# A nanobody against the PAH domain of yeast Sin3

The target was the PAH domain of the *Saccharomyces cerevisiae* transcriptional regulatory protein SIN3: VDVEFSQAISYVNKIKTRFADQPDIYKHFLEILQTYQREQKPINEVYAQVTHLFQNAPDLLEDFKKFLPDS

The starting binder was a 125-residue nanobody: QVQLQESGGGLVQPGGSLRLSCAASGFTFSSYGMSWVRQAPGEGREWVSYISKRGGSPYYADSVKGRFTIARDNVKNTLYLLMDSLKSDDTAVYYCARSLLGGLSLLLGNIFDVWGQGTQVTVSS

Predicted structure:
């Protein structure tokens, strides 16, 4: 099993668990990604929206950064 | 400029085979996972296959599993899709796409920041 895929599964489960009492946050995360694809938004706008969504969960934001390409 | 350029499409009979290529330039190809995505006339884009940046773990949509093979050559900066046992349902424009979010893009789908212009594949008797 590819490490990239295992890390993605773990990350999504971490989000779901963190916001089990606030499921609209997980739904909003998915909507940010869906809107990016549908509307062809620049990645810096996606990153800004994810940063705002997880402003009270900096570990989830740090984990999200691990999926971005190295610059 | 970051660029992806597909080639190798064409007209083929059902049961036939075709090999698509995607030439990458303007970025470090080996740092990114890559996908093939297709779009049939009048439909949305459908993810087809993904390969990790090192090439060790290919993944496929159920509709093509067992018939298509994705591969990459990180020396030549080229992505490939070998399509066997083609069916009329495989008729589409095939796009090469650069995965932005690695395995997360694979899991959640459709997170690509660079696209090629596409190559037409037509499967017709």
């Amino acid at each position: 099993v590819d490490v990239e895929f295992s890390q993605a599964i773990s990350y999504v489960n971490k989000i779901k668990t963190r916001f089990a009492d606030q499921p609209d946050i997980y739904k909003h995360f998915l909507e940010i990604l869906q809107t990016y694809q549908r509307e062809q938004k620049p990645i810096n706008e996606v990153y800004a929206q994810v940063t705002h969504l997880f402003q009270n969960a900096p570990d989830l934001l740090e984990d999200f950064k691990k999926f971005l390409p190295d610059s | 400029q970051v660029q992806l350029q597909e080639s190798g499409g064409g007209l083929v009979q059902p049961g036939g085979s075709l090999r698509l290529s995607c030439a990458a330039s303007g970025f470090t190809f080996s740092s990114y996972g890559m996908s093939w995505v297709r779009q049939a006339p009048g439909e949305g884009r459908e993810w087809v296959s993904y390969i990790s940046k090192r090439g060790g773990s290919p993944y496929y949509a159920d509709s093509v599993k067992g018939r298509f093979t994705i591969a990459r050559d990180n020396v030549k900066n080229t992505l490939y899709l070998l399509m066997d046992s083609l069916k009329s349902d495989d008729t589409a424009v095939y796009y090469c796409a650069r995965s932005l979010l690695g395995g997360l893009s694979l899991l959640l789908g459709n997170i690509f920041d660079v696209w090629g212009q596409g190559t037409q594949v037509t499967v017709s008797s």

The site was a largely nonpolar helical surface, including target F5, A8, I9, L30, L33, F64 and F67, bordered by loops carrying the acidic D2, E4 and D70. The nanobody's CDR3 laid L100, L101, L104, L106, L107, L108 and I111 against it, while CDR2 hydrogen-bonded to target D2 and E4. Numbering is sequential along each chain and follows no antibody scheme.

All structures and binding outcomes here were computed, and none was tested experimentally. Each candidate was made from the template, meaning the best design so far.

## 1. L108->E

With L108->E in CDR3, predicted binding was reduced. The leucine had rested against target L30, whereas the glutamate variant could not be placed reliably. A charge was probably unwelcome on this nonpolar patch, and the starting design remained the template.

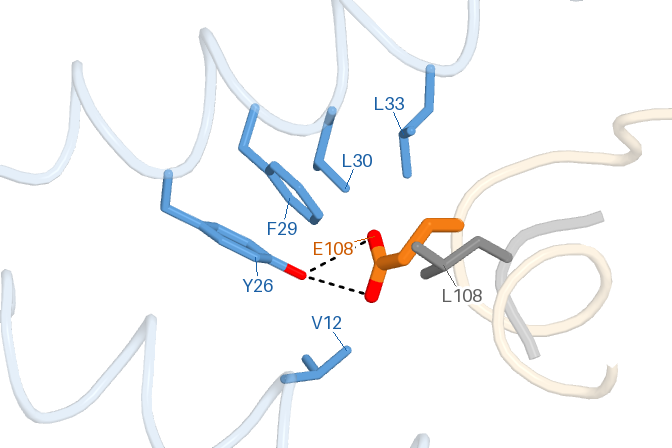
Binder L108->E, with the old side chain gray, the new one orange, and target residues including Y26, F29, L30 and L33 blue. Only one of the repeated predictions is pictured each time, with dashes for its possible hydrogen bonds; only those that persist from model to model count as bonds in the text.

## 2. L104->V

The CDR3 change L104->V made the modelled interaction weaker and was dropped. L104 had reached among target A8, Y11, F64 and F67. No dependable pose emerged with valine, which is still nonpolar but may have been too short to fill this aromatic pocket.

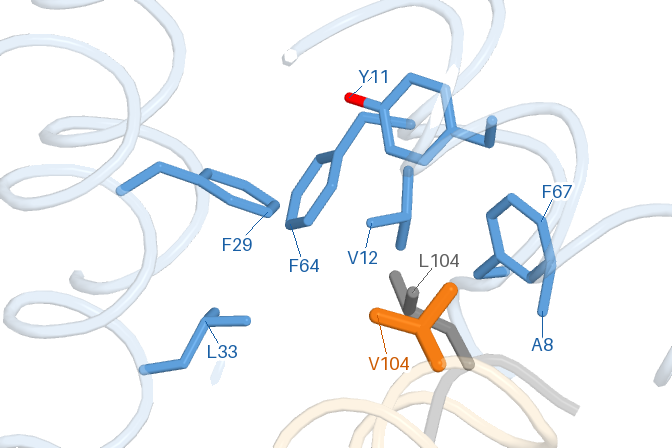
Binder L104->V among target A8, Y11, F64 and F67.

## 3. L104->I/L107->I/N110->R

The candidate carrying L104->I/L107->I/N110->R, all in CDR3, was expected to be a weaker binder and was set aside. In the template, L104 filled the aromatic pocket, L107 lay on target F5, A8, I9 and V12, and the N110 backbone hydrogen-bonded to target Q37. The new complex was too uncertain to interpret. Isoleucine branches near the backbone, as valine does, and may have suited position 104 poorly, but no single change could be blamed.

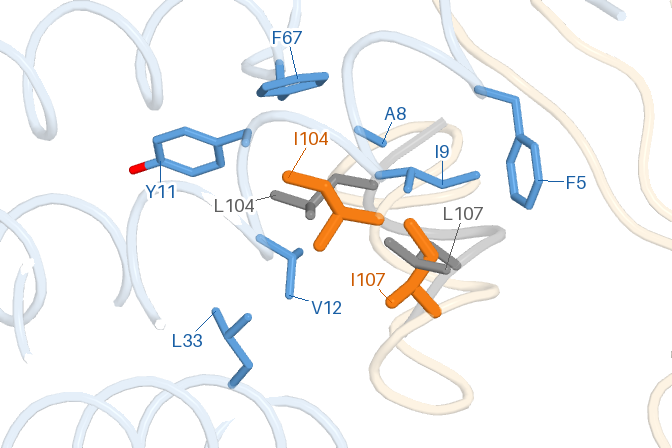
Binder L104->I and L107->I near target F5, A8, I9, Y11 and F67.

## 4. S52->G/G103->P/L107->I

With S52->G in CDR2 and G103->P/L107->I in CDR3, predicted binding was improved, and this became the template. G103 had only grazed the target, whereas proline set its ring against target V3, F5, A8 and F67. I107 kept target F5, A8 and I9 but lost V12.

G52 gave up the serine's hydrogen bond to target D2, while neighbouring K53 gained a backbone hydrogen bond to D2 and a salt bridge to target D70. Binder N110 lost its bond to target Q37. Proline plausibly added nonpolar surface and stiffened the loop, although the gain could be assigned only to the three changes together.

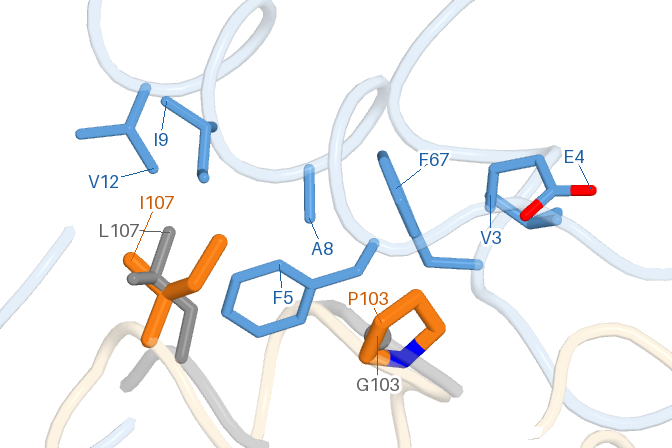
Binder G103->P and L107->I beside target V3, F5, A8, I9 and F67.

## 5. S57->Y/L100->K

After S57->Y/L100->K, the modelled interface deteriorated sharply, and neither change was kept. S57 in CDR2 had hydrogen-bonded to target E4, and L100 in CDR3 had leaned on target Y36 and I43. Without a trustworthy new pose, the cause stayed open: tyrosine may have crowded the target's N-terminal loop, or lysine may have brought charge into a nonpolar contact.

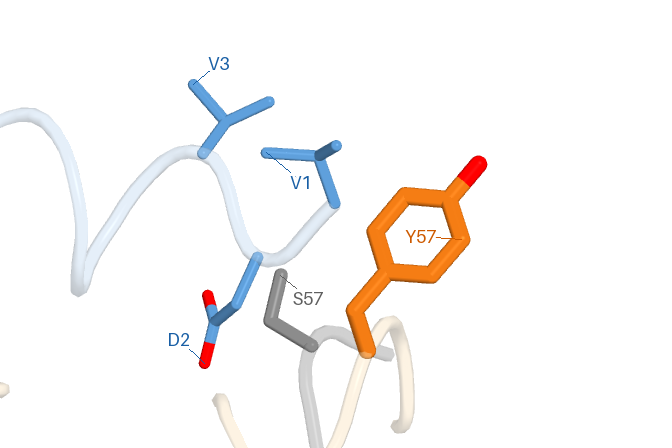
Binder S57->Y near target V1, D2 and V3, with the old binder laid onto the new pose.

## 6. G102->N/L108->Y/N110->S

The CDR3 changes G102->N/L108->Y/N110->S made the modelled interaction much weaker, so the template stood. L108 had nestled against target F29, L30 and L33, while G102 and N110 merely brushed target F67 and Q37, respectively. The variant had no well-defined placement. A larger, more polar residue at 108 could have fitted badly, or the loop may have needed glycine's flexibility at 102.

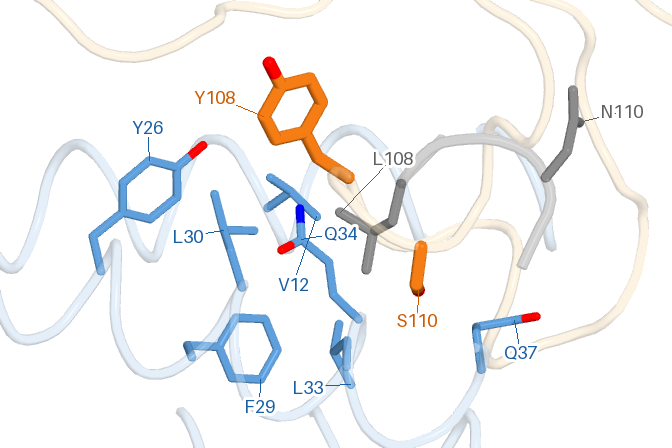
Binder L108->Y and N110->S with target F29, L30, L33 and Q37.

## 7. Y59->R

Y59->R in CDR2 left predicted binding essentially unchanged and was not adopted. Arginine lay against target F5 as tyrosine had, a role its long chain and flat guanidinium group can fill. Binder Y50 also gained contact with F5, but K53, R54 and G55 lost contacts with target D70 or D2, perhaps cancelling the benefit.

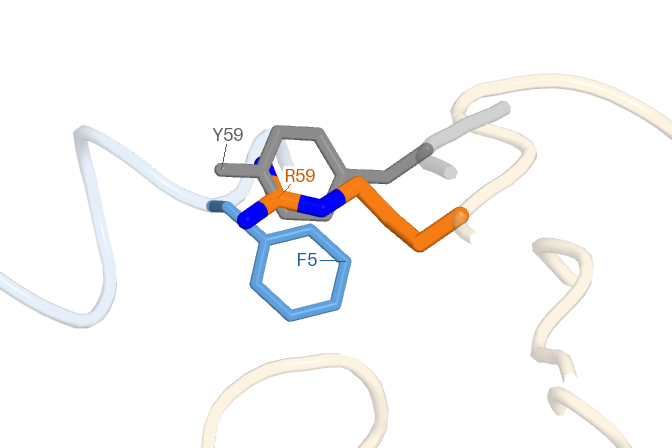
Binder Y59->R beside target F5.

## 8. P103->I/I111->L

With P103->I/I111->L in CDR3, the modelled interface was about as good as before, and the template was retained. I103 held target V3, F5 and F67 but lost A8. L111 touched target L33 and Q34 in addition to Q37. Elsewhere, binder S31 and Y59 gained hydrogen bonds while G55 and S57 lost theirs, in what looked like an even trade.

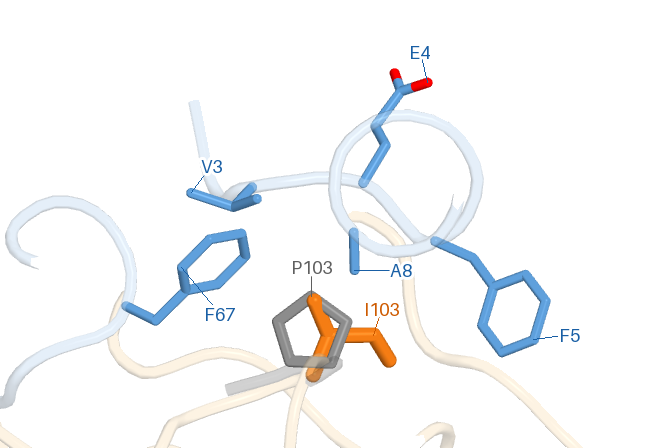
Binder P103->I among target V3, F5, A8 and F67.

## 9. N110->G/I111->L

The CDR3 pair N110->G/I111->L was expected to bind about as well as the template and was not carried forward. G110 restored the backbone hydrogen bond to target Q37, which needs no side chain, and L111 reached target L33. Against that, binder L108 lost L33, and CDR2 lost some contact with target D2 and E4.

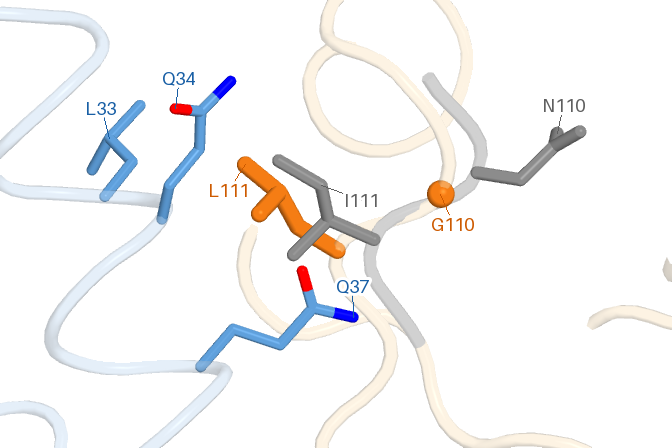
Binder N110->G and I111->L near target L33, Q34 and Q37.

## 10. P103->L

P103->L in CDR3 reduced predicted binding, so proline stayed. Leucine touched target E4 and F5 but no longer V3, A8 or F67, and binder G55 and S57 lost hydrogen bonds, although S31 and R54 gained others. Isoleucine had preserved most of proline's contacts in candidate 8, which suggested that shape mattered here more than hydrophobicity alone.

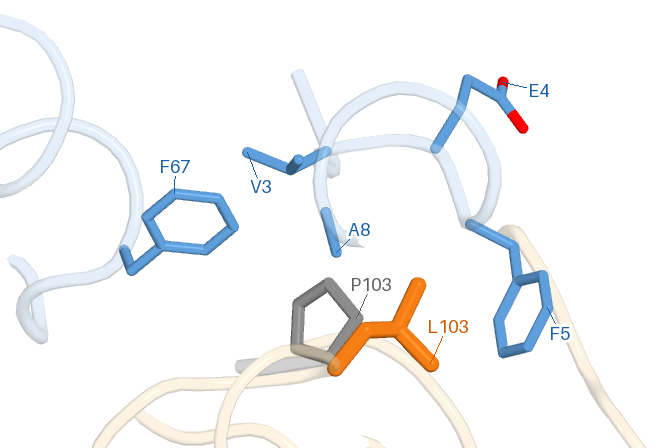
Binder P103->L with target V3, E4, F5, A8 and F67.

## 11. Y59->R/L100->F

With Y59->R/L100->F, the modelled interaction got stronger, and both changes entered the template. R59 in CDR2 still met target F5, now joined by binder Y50, and F100 in CDR3 met target Y36 and I43 just as leucine had. Binder S57, I107 and L108 each shed some contact.

Because Y59->R alone had made no clear difference on the same template, L100->F was the likely contributor, alone or in concert with it. Its partners were unchanged, but a broad aromatic ring may have covered them more fully.

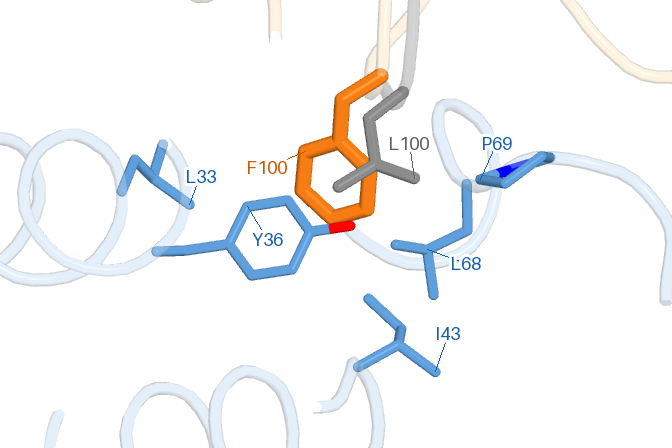
Binder L100->F among target L33, Y36, I43, L68 and P69.

## 12. S31->N/N110->T

The modelled interface deteriorated with S31->N/N110->T, and the pair was discarded. N31 in CDR1 added a hydrogen bond to target D70, while T110 in CDR3 stayed at the fringe of target Q37. Binder K53, however, lost its salt bridge to D70 and its backbone bond to target D2. Asparagine may have competed with K53 for D70, at a cost that new hydrogen bonds from binder S57 did not repay.

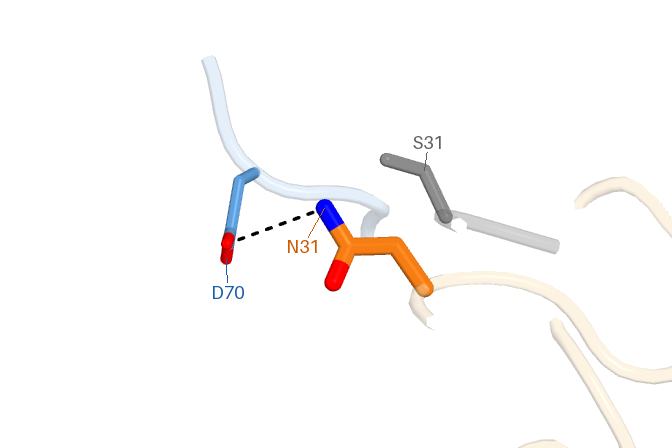
Binder S31->N beside target D70.

## 13. I111->L

On its own, I111->L in CDR3 improved predicted binding and was taken into the template. Isoleucine had touched target L33 and Q37, and leucine kept only L33, so the contacts did not explain the gain. The same change had brought no net benefit in candidates 8 and 9, where the accompanying changes or the earlier template may have masked it.

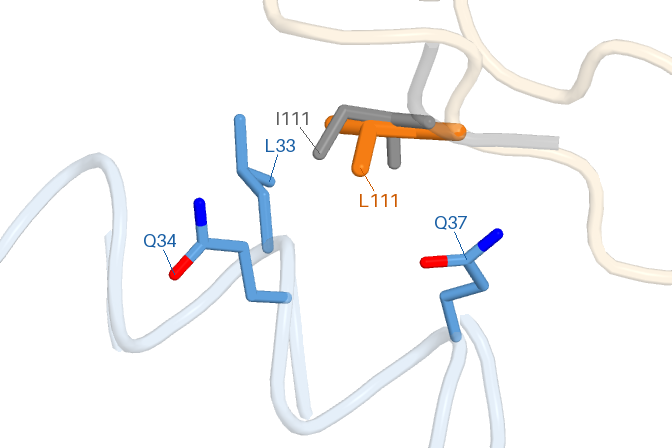
Binder I111->L near target L33, Q34 and Q37.

## 14. L101->M

L101->M in CDR3 gave what was expected to be a weaker binder, and leucine was kept. L101 had spanned target L33, F64, F67 and L68. Methionine lost L33, and binder L104 also lost target F64. The branched leucine probably filled this space better than a slimmer, more flexible chain.

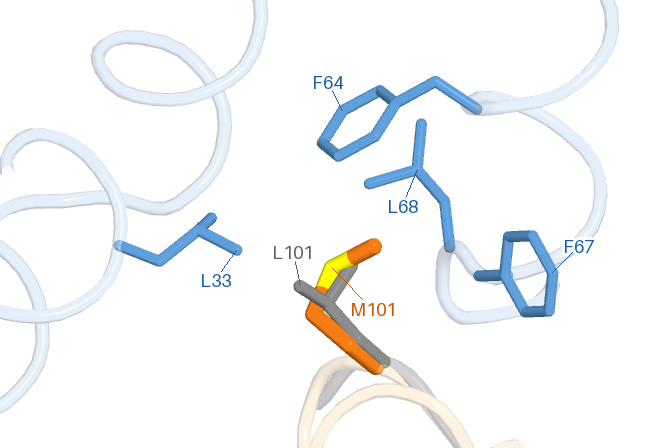
Binder L101->M among target L33, F64, F67 and L68.

## The final design and what the target favored

The best design overall was candidate 13: QVQLQESGGGLVQPGGSLRLSCAASGFTFSSYGMSWVRQAPGEGREWVSYIGKRGGSPRYADSVKGRFTIARDNVKNTLYLLMDSLKSDDTAVYYCARSFLGPLSLILGNLFDVWGQGTQVTVSS

It carried S52->G/Y59->R/L100->F/G103->P/L107->I/I111->L. Its predicted binding was greatly improved over the start, although the interface was modelled with only moderate confidence.

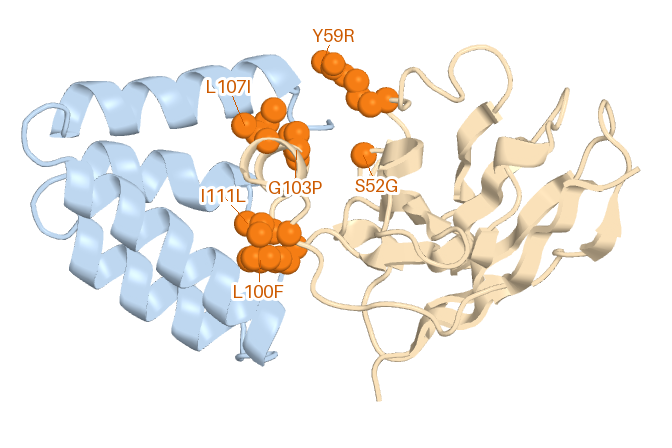
The final complex, with the target pale blue, the binder pale orange and the side chains that differ from the start as orange spheres.

The predictions favored a nonpolar, closely fitted CDR3. Leucines at 101 and 104 met target F64 and F67, L108 covered target F29 and L30, and L111 sat on target L33. An aromatic ring at 100 suited target Y36 and I43, while P103, L106 and I107 gathered around target F5. At the polar rim, binder K53 and R54 paired with target D70, and the CDR2 backbone hydrogen-bonded to target D2. Binder position 59 accepted either tyrosine or arginine.

The predictions argued against putting charge into the nonpolar core, most clearly at binder 108, and probably against disturbing the K53 salt bridge. They also disfavored valine at 104, methionine at 101 and leucine at 103, so a core side chain appeared to need a matching shape as well as nonpolar character.